The binder covered a surface of strands and loops on a putative lipoprotein from unclassified Methyloversatilis. The strands supplied hydrophobic methionine, valine, leucine and phenylalanine side chains, while the loops offered a proline, acidic residues, serines and exposed backbone. Every structure and effect on binding described here was computed by a predictive model, and none was measured.

Target sequence: MKKLLCLLFSVLALAACSPMKPTPAGQWDYQVLETPEGDVTGTLTITGPNADPKSFSVLMKANGSELAMDRFTFDSETNKIDGEFIYSGMKVKVDAKQHESGDEITGAMWVSGLDFPFKATRKK

Starting sequence of the 81-residue minibinder: SEEEEEEEEMREIRRLLRRAKRLFRRLKRAKKEGDKEEIKKAVKEIFEVLKKLDKMKYLTESDRNAIKLYKNRLKKFLANQ

A model of the two together, with the target as the first chain:
Amino acid sequence: MKKLLCLLFSVLALAACSPMKPTPAGQWDYQVLETPEGDVTGTLTITGPNADPKSFSVLMKANGSELAMDRFTFDSETNKIDGEFIYSGMKVKVDAKQHESGDEITGAMWVSGLDFPFKATRKK
Amino acid sequence: SEEEEEEEEMREIRRLLRRAKRLFRRLKRAKKEGDKEEIKKAVKEIFEVLKKLDKMKYLTESDRNAIKLYKNRLKKFLANQ
Repeated sequence: MKKLLCLLFSVLALAACSPMKPTPAGQWDYQVLETPEGDVTGTLTITGPNADPKSFSVLMKANGSELAMDRFTFDSETNKIDGEFIYSGMKVKVDAKQHESGDEITGAMWVSGLDFPFKATRKK
Repeated sequence: SEEEEEEEEMREIRRLLRRAKRLFRRLKRAKKEGDKEEIKKAVKEIFEVLKKLDKMKYLTESDRNAIKLYKNRLKKFLANQ
């Protein structure tokens, strides 16, 4: 009885903790191509969701410098990503999509009406 | 009108910024291939685009900072030749 009950509880707990749809949270390698400074590579640390379940905190690292995004949202129904930050006095908008696998983000960063291809690959 | 002139200039600013992006791509390719004549042409055209951008009235703060970064990139390229 007690051993059978523990087994049933463990099976129920596993079913209740079924894997959730991937979110952008985690560590990423990213690149942005053909920016005014050339090609940029670095890492993203994405934490969340925040109090708003669509909102995430993003720390961008490149060349020993760090920059937090002012806004990063992820729509779990569409996998769409919308972000914003200031770099060197330029307002940068991120328009991207997380792949269904959860391991890739692709899209563009936008400055002054120009798009710069953006890609991120999840670190293991 | 003033509003039409502003809108036309804003489109021209974006066109020139896109051209700068393409010209830096040409410059990178020319350097990789060792094509010294294409390097000279691309540098001259970049210089002309940046000069036109400097004369624009309706630059946003983001536009001005993007132009500054392009100028710095050209300076660095020329210093390394």

Binder helix 1 laid L17 and R18 against target L114 and formed salt bridges from K21 and R25 to target E34 and from K28 to target D39. Helix 3 packed L69 and Y70 around target P36 and made hydrogen bonds through S62, D63, N65 and R73. Each variant was built on, and compared with, the best design so far, called the working design. Residues belong to the binder unless assigned to the target.

The first variant combined L to G at position 59 with K to R at position 68, and it was predicted to enhance binding. Loop position 59 made no stable target contact with either residue. On helix 3, R68 formed a hydrogen bond to the backbone of target S88 that K68 had lacked, plausibly through the longer reach of arginine, and D63 gained a backbone hydrogen bond to target S112. The contributions of the two mutations were not separated, and both were carried forward.

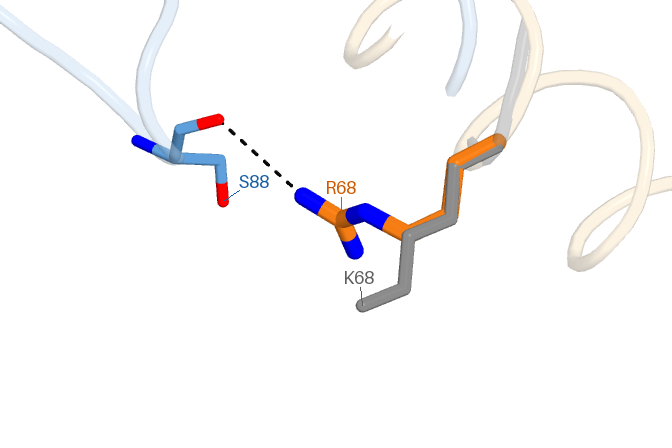
K to R at position 68 is shown beside target S88, with the old side chain gray, the new one orange and the target blue. Each close-up shows one of several predicted models, with close polar atoms joined by dashes; the description keeps to bonds found in a majority of the models.

With D to Y at position 63 and Y to M at position 70 in place, predicted binding was far weaker than for the working design. M70 still lay against target P36, but Y63 replaced the aspartate's bonding to target S112 with packing and a bond to its backbone. R14 also lost target S112, and K21 lost its salt bridge to target E34. The bulky ring may have disturbed the fit, although either mutation could have been responsible. Neither was kept.

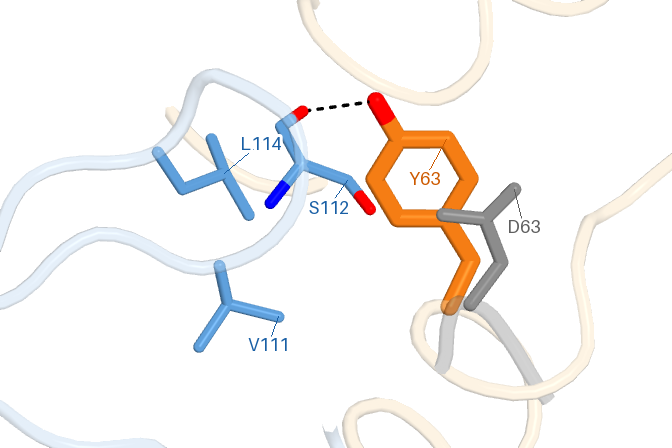
D to Y at position 63 is shown with target V111, S112 and L114.

For R to T at position 68, the prediction was a setback. Threonine made no lasting target contact, presumably being too short to reach the backbone of target S88. N65 picked up a hydrogen bond to that backbone, apparently without compensating, and R68 was retained.

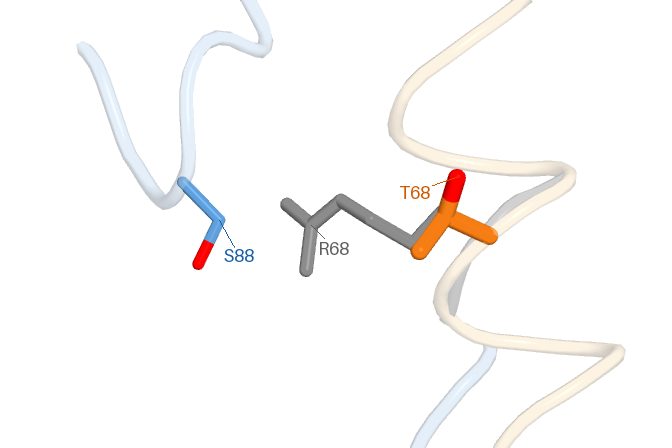
R to T at position 68 is shown with target S88.

N to A at position 80 was modeled next and appeared to leave binding unaffected. Neither residue engaged the target from this end of helix 3, and the mutation was not adopted.

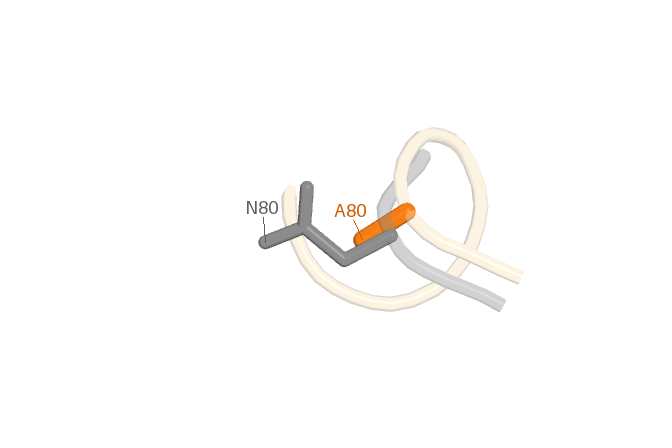
N to A at position 80 is shown, with no target residue near enough to draw.

With E to A at position 4 and K to D at position 32, computed binding was about the same as for the working design. Neither helix 1 position held a target contact before or after. Elsewhere, Y70 gained packing against target L114, and K28 lost its salt bridge to target D39. The working design was unchanged.

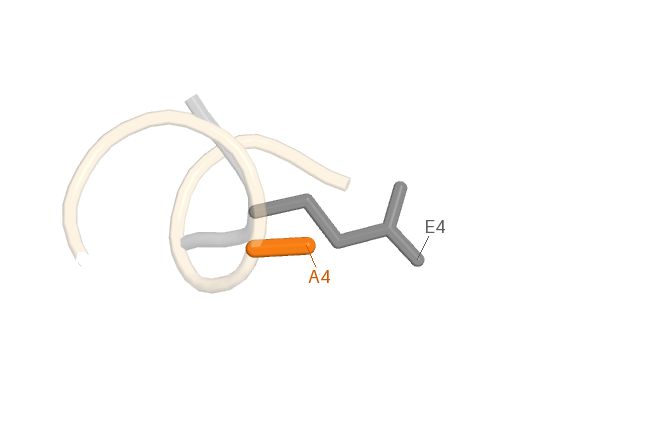
E to A at position 4 is shown, with no target residue in drawing range.

A to F at position 66 together with R to W at position 73 amounted to a predicted setback. Whereas A66 had only grazed target P36 and M90, F66 pressed against both and against target V111, S112, L114 and F116. However, W73 exchanged a hydrogen bond to the target T35 backbone and contact with target E37 for packing on target P36, and the K21 and K28 salt bridges disappeared. The broader hydrophobic contact may not have repaid these polar losses, and the pair was discarded.

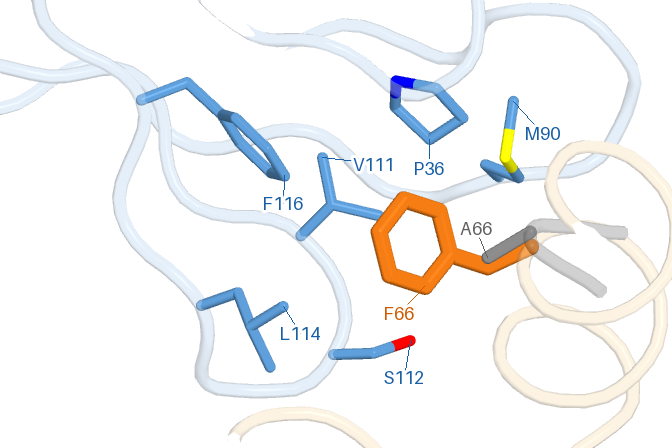
A to F at position 66 is shown with target P36, M90, V111, S112, L114 and F116.

The model of R to M at position 68 with L to A at position 69 indicated greatly impaired binding. Methionine could not donate the hydrogen bond to target S88. L69 had spanned target P36, E37 and M90, whereas A69 reached only the proline. Removing a polar anchor and central packing together probably explained the size of the loss, and neither mutation was kept.

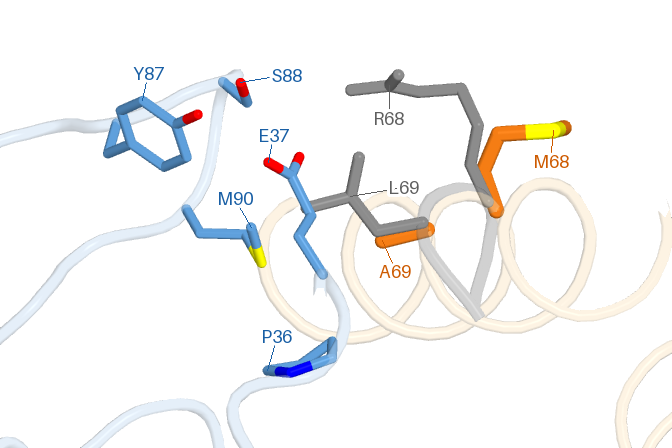
L to A at position 69 and R to M at position 68 are shown with target P36, E37, Y87, S88 and M90.

With R to K at position 18 and Y to F at position 70, binding was expected to be much weaker than for the working design. R18 had rested on target L114 and Y70 on target P36, but the variant could not be placed reliably on the target. Contacts therefore could not explain why two conservative mutations cost so much, and both were dropped.

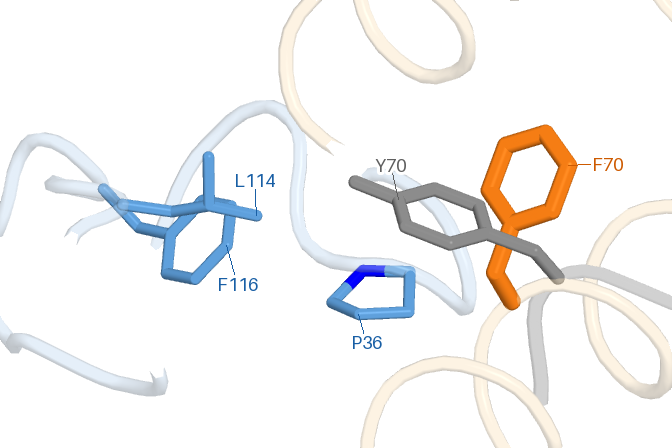
Y to F at position 70 is overlaid on the working design's pose, with target P36, L114 and F116.

The computed result for N to T at position 65 and R to S at position 73 was a setback. T65 kept its packing against target S88 and M90 but lost target G89, bonding instead to the target S88 backbone, which R68 released. S73 bonded to the backbone of target P36 in place of target T35, and K21 lost its hold on target E34. The shorter side chains seemed to support a less favorable polar network, despite new packing elsewhere, and were not retained.

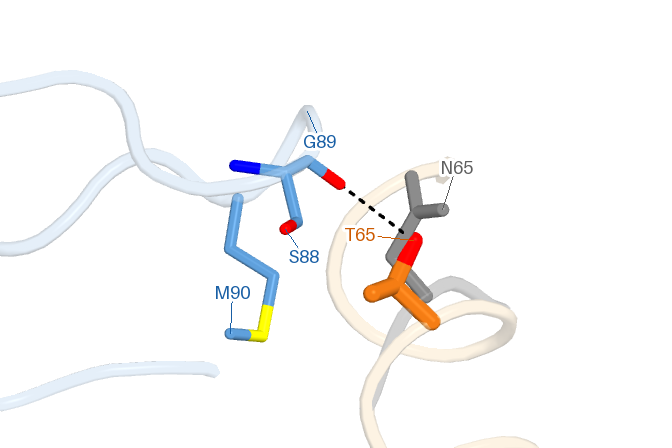
N to T at position 65 is shown with target S88, G89 and M90.

N to L at position 65 was modeled alone and appeared to impair binding severely. N65 had fitted against target S88, G89 and M90 and bonded to the glycine backbone. No dependable arrangement emerged for the variant, but leucine is similar in size and lacks the amide, which suggested that the hydrogen bond mattered. N65 stayed.

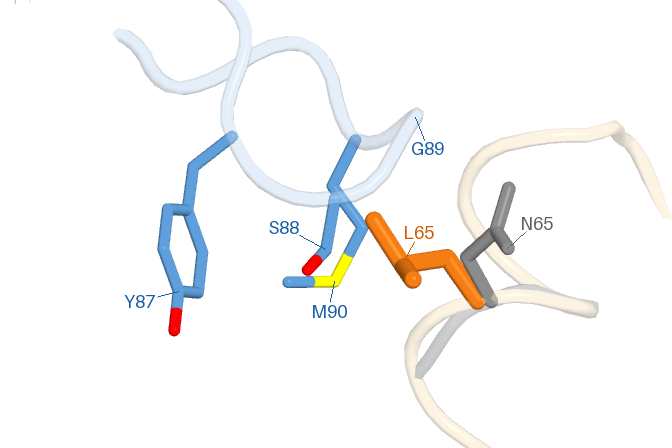
N to L at position 65 is overlaid on the working design's pose, with target Y87, S88, G89 and M90.

With A to V at position 66, predicted binding was stronger than for the working design. Valine turned alanine's marginal contacts into packing against target M90 and V111. Y70 also reached target L114, although N65 no longer lay against target S88. A modest increase in hydrophobic bulk apparently filled spare room over the strands, and this variant became the working design.

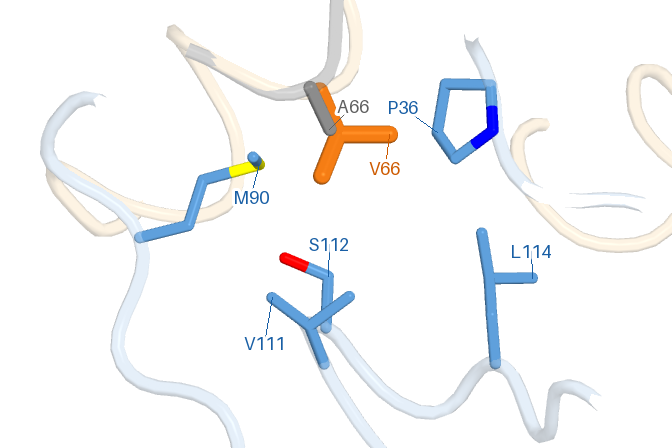
A to V at position 66 is shown with target P36, M90, V111, S112 and L114.

For R to N at position 25 with D to R at position 63, the prediction was a large setback. Neutral N25 touched target E34 but could not form the salt bridge, and R63 merely brushed target S112, where aspartate had made hydrogen bonds. R14 and Y70 also lost packing. Polar contacts on both helices were removed at once, so the cost could not be assigned to either, and the variant was set aside.

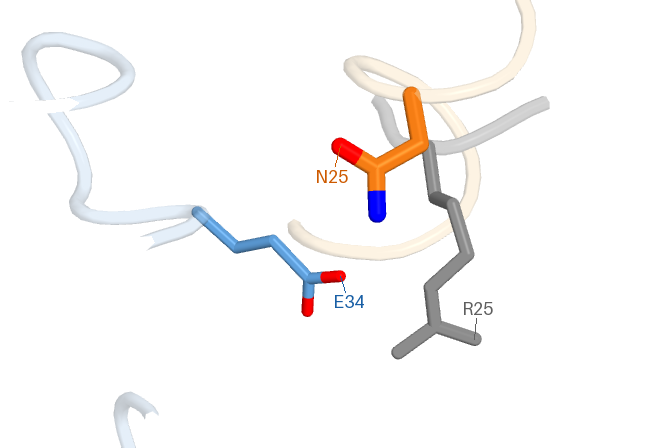
R to N at position 25 is shown with target E34.

Modeling R to Q at position 14 suggested no effect on binding. R14 on helix 1 had leaned on target S112, whereas glutamine only skimmed target S112 and G113. That packing seemed dispensable, but the mutation offered no advantage and was not kept.

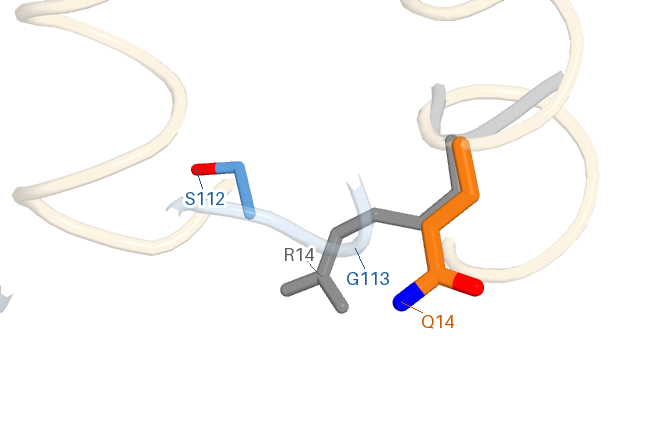
R to Q at position 14 is shown with target S112 and G113.

With H in place, by mutation of R to H at position 14, predicted binding roughly matched that of the working design. Histidine preserved the contact with target S112, consistent with a tolerant position that did not require arginine's charge. R14 remained.

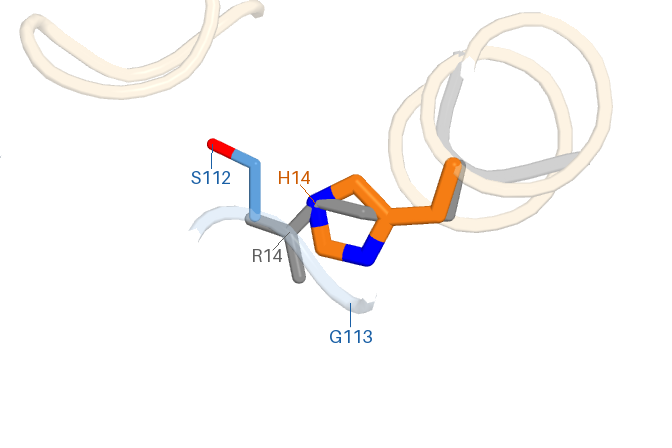
R to H at position 14 is shown with target S112 and G113.

R to K at position 73 was computed to be a neutral change. Arginine had bonded to the backbones of target T35 and P36, while lysine made only glancing contact with them and target G38. The K28 salt bridge to target D39 was also lost. The contacts did not explain why this cost so little, and the working design kept R73.

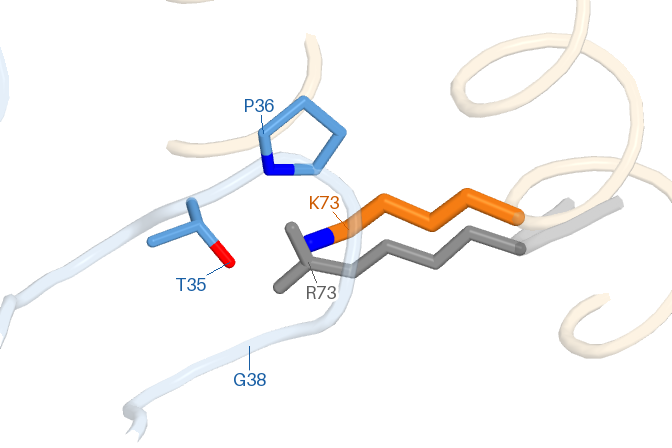
R to K at position 73 is shown with target T35, P36 and G38.

The model of K to S at position 76 showed no apparent change in binding. This helix 3 position had no persistent target contact with either side chain, and the mutation was not carried forward.

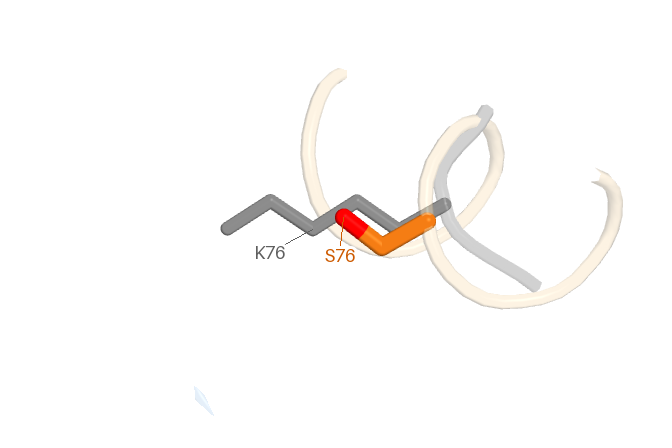
K to S at position 76 is shown, with no target residue close enough to include.

With D to N at position 63 and N to L at position 65, predicted binding fell far below that of the working design. N63 preserved the hydrogen bonds to target S112. L65 still packed against target G89 and M90 but lost the bond to the glycine backbone. In addition, S62 lost its bond to target K91, V66 its contact with target M90, and R14 its contact with target S112. Given its earlier effect alone, leucine was the likelier cause. Neither mutation was kept.

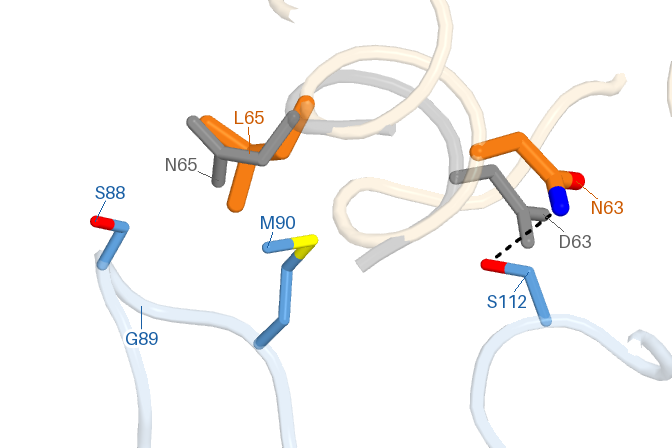
N to L at position 65 and D to N at position 63 are shown with target S88, G89, M90 and S112.

V to I at position 66 with Y to R at position 70 gave a large predicted setback. V66 had covered target M90 and V111, and Y70 target P36 and L114, but no reliable complex was obtained for the variant. Crowding by isoleucine or a charge on this hydrophobic patch could have contributed, and the pair was rejected.

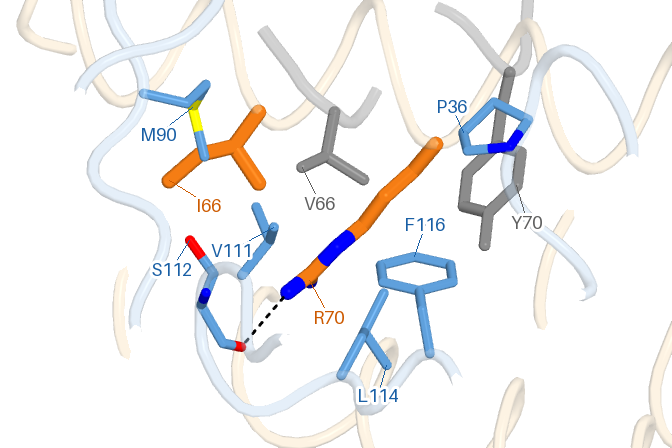
V to I at position 66 and Y to R at position 70 are overlaid on the working design's pose, with target P36, M90, V111, S112, L114 and F116.

The best design overall carried L to G at position 59, A to V at position 66 and K to R at position 68. It had a confidently modeled interface and was predicted to bind far better than the starting design.

Final sequence: SEEEEEEEEMREIRRLLRRAKRLFRRLKRAKKEGDKEEIKKAVKEIFEVLKKLDKMKYGTESDRNVIRLYKNRLKKFLANQ

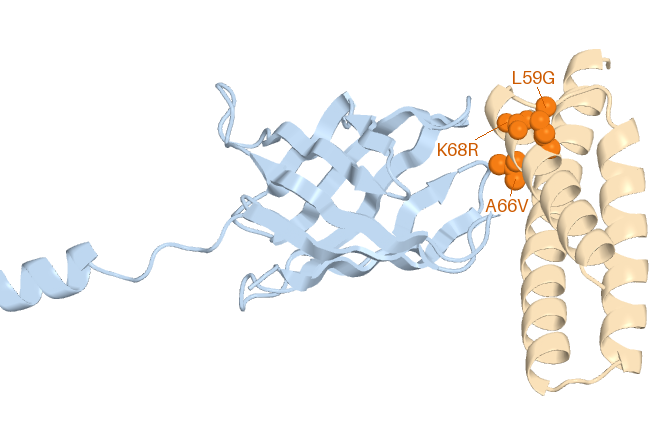
The final complex is shown with the target pale blue, the binder pale orange and the side chains that differ from the start as orange spheres.

The predictions favored a closely fitted hydrophobic center on helix 3, with V66, L69 and Y70 covering target P36, M90, V111 and L114. Around it they favored side chains able to hydrogen-bond to the loops, most clearly an amide at position 65 for target G89 and arginine at position 68 for target S88. D63 bonded to target S112 and S62 to the target K91 backbone, while helix 1 supplied packing on target L114 and the basic K21 and R25 for target E34. Positions 4, 14, 32, 76 and 80 tolerated the mutations tried, and position 73 accepted lysine.

The predictions argued directly against leucine at position 65 and threonine at position 68. On the weaker evidence of paired mutations, they also disfavored bulky residues at position 63, going beyond valine at position 66, trimming L69, replacing Y70 and giving up the salt bridges to target E34.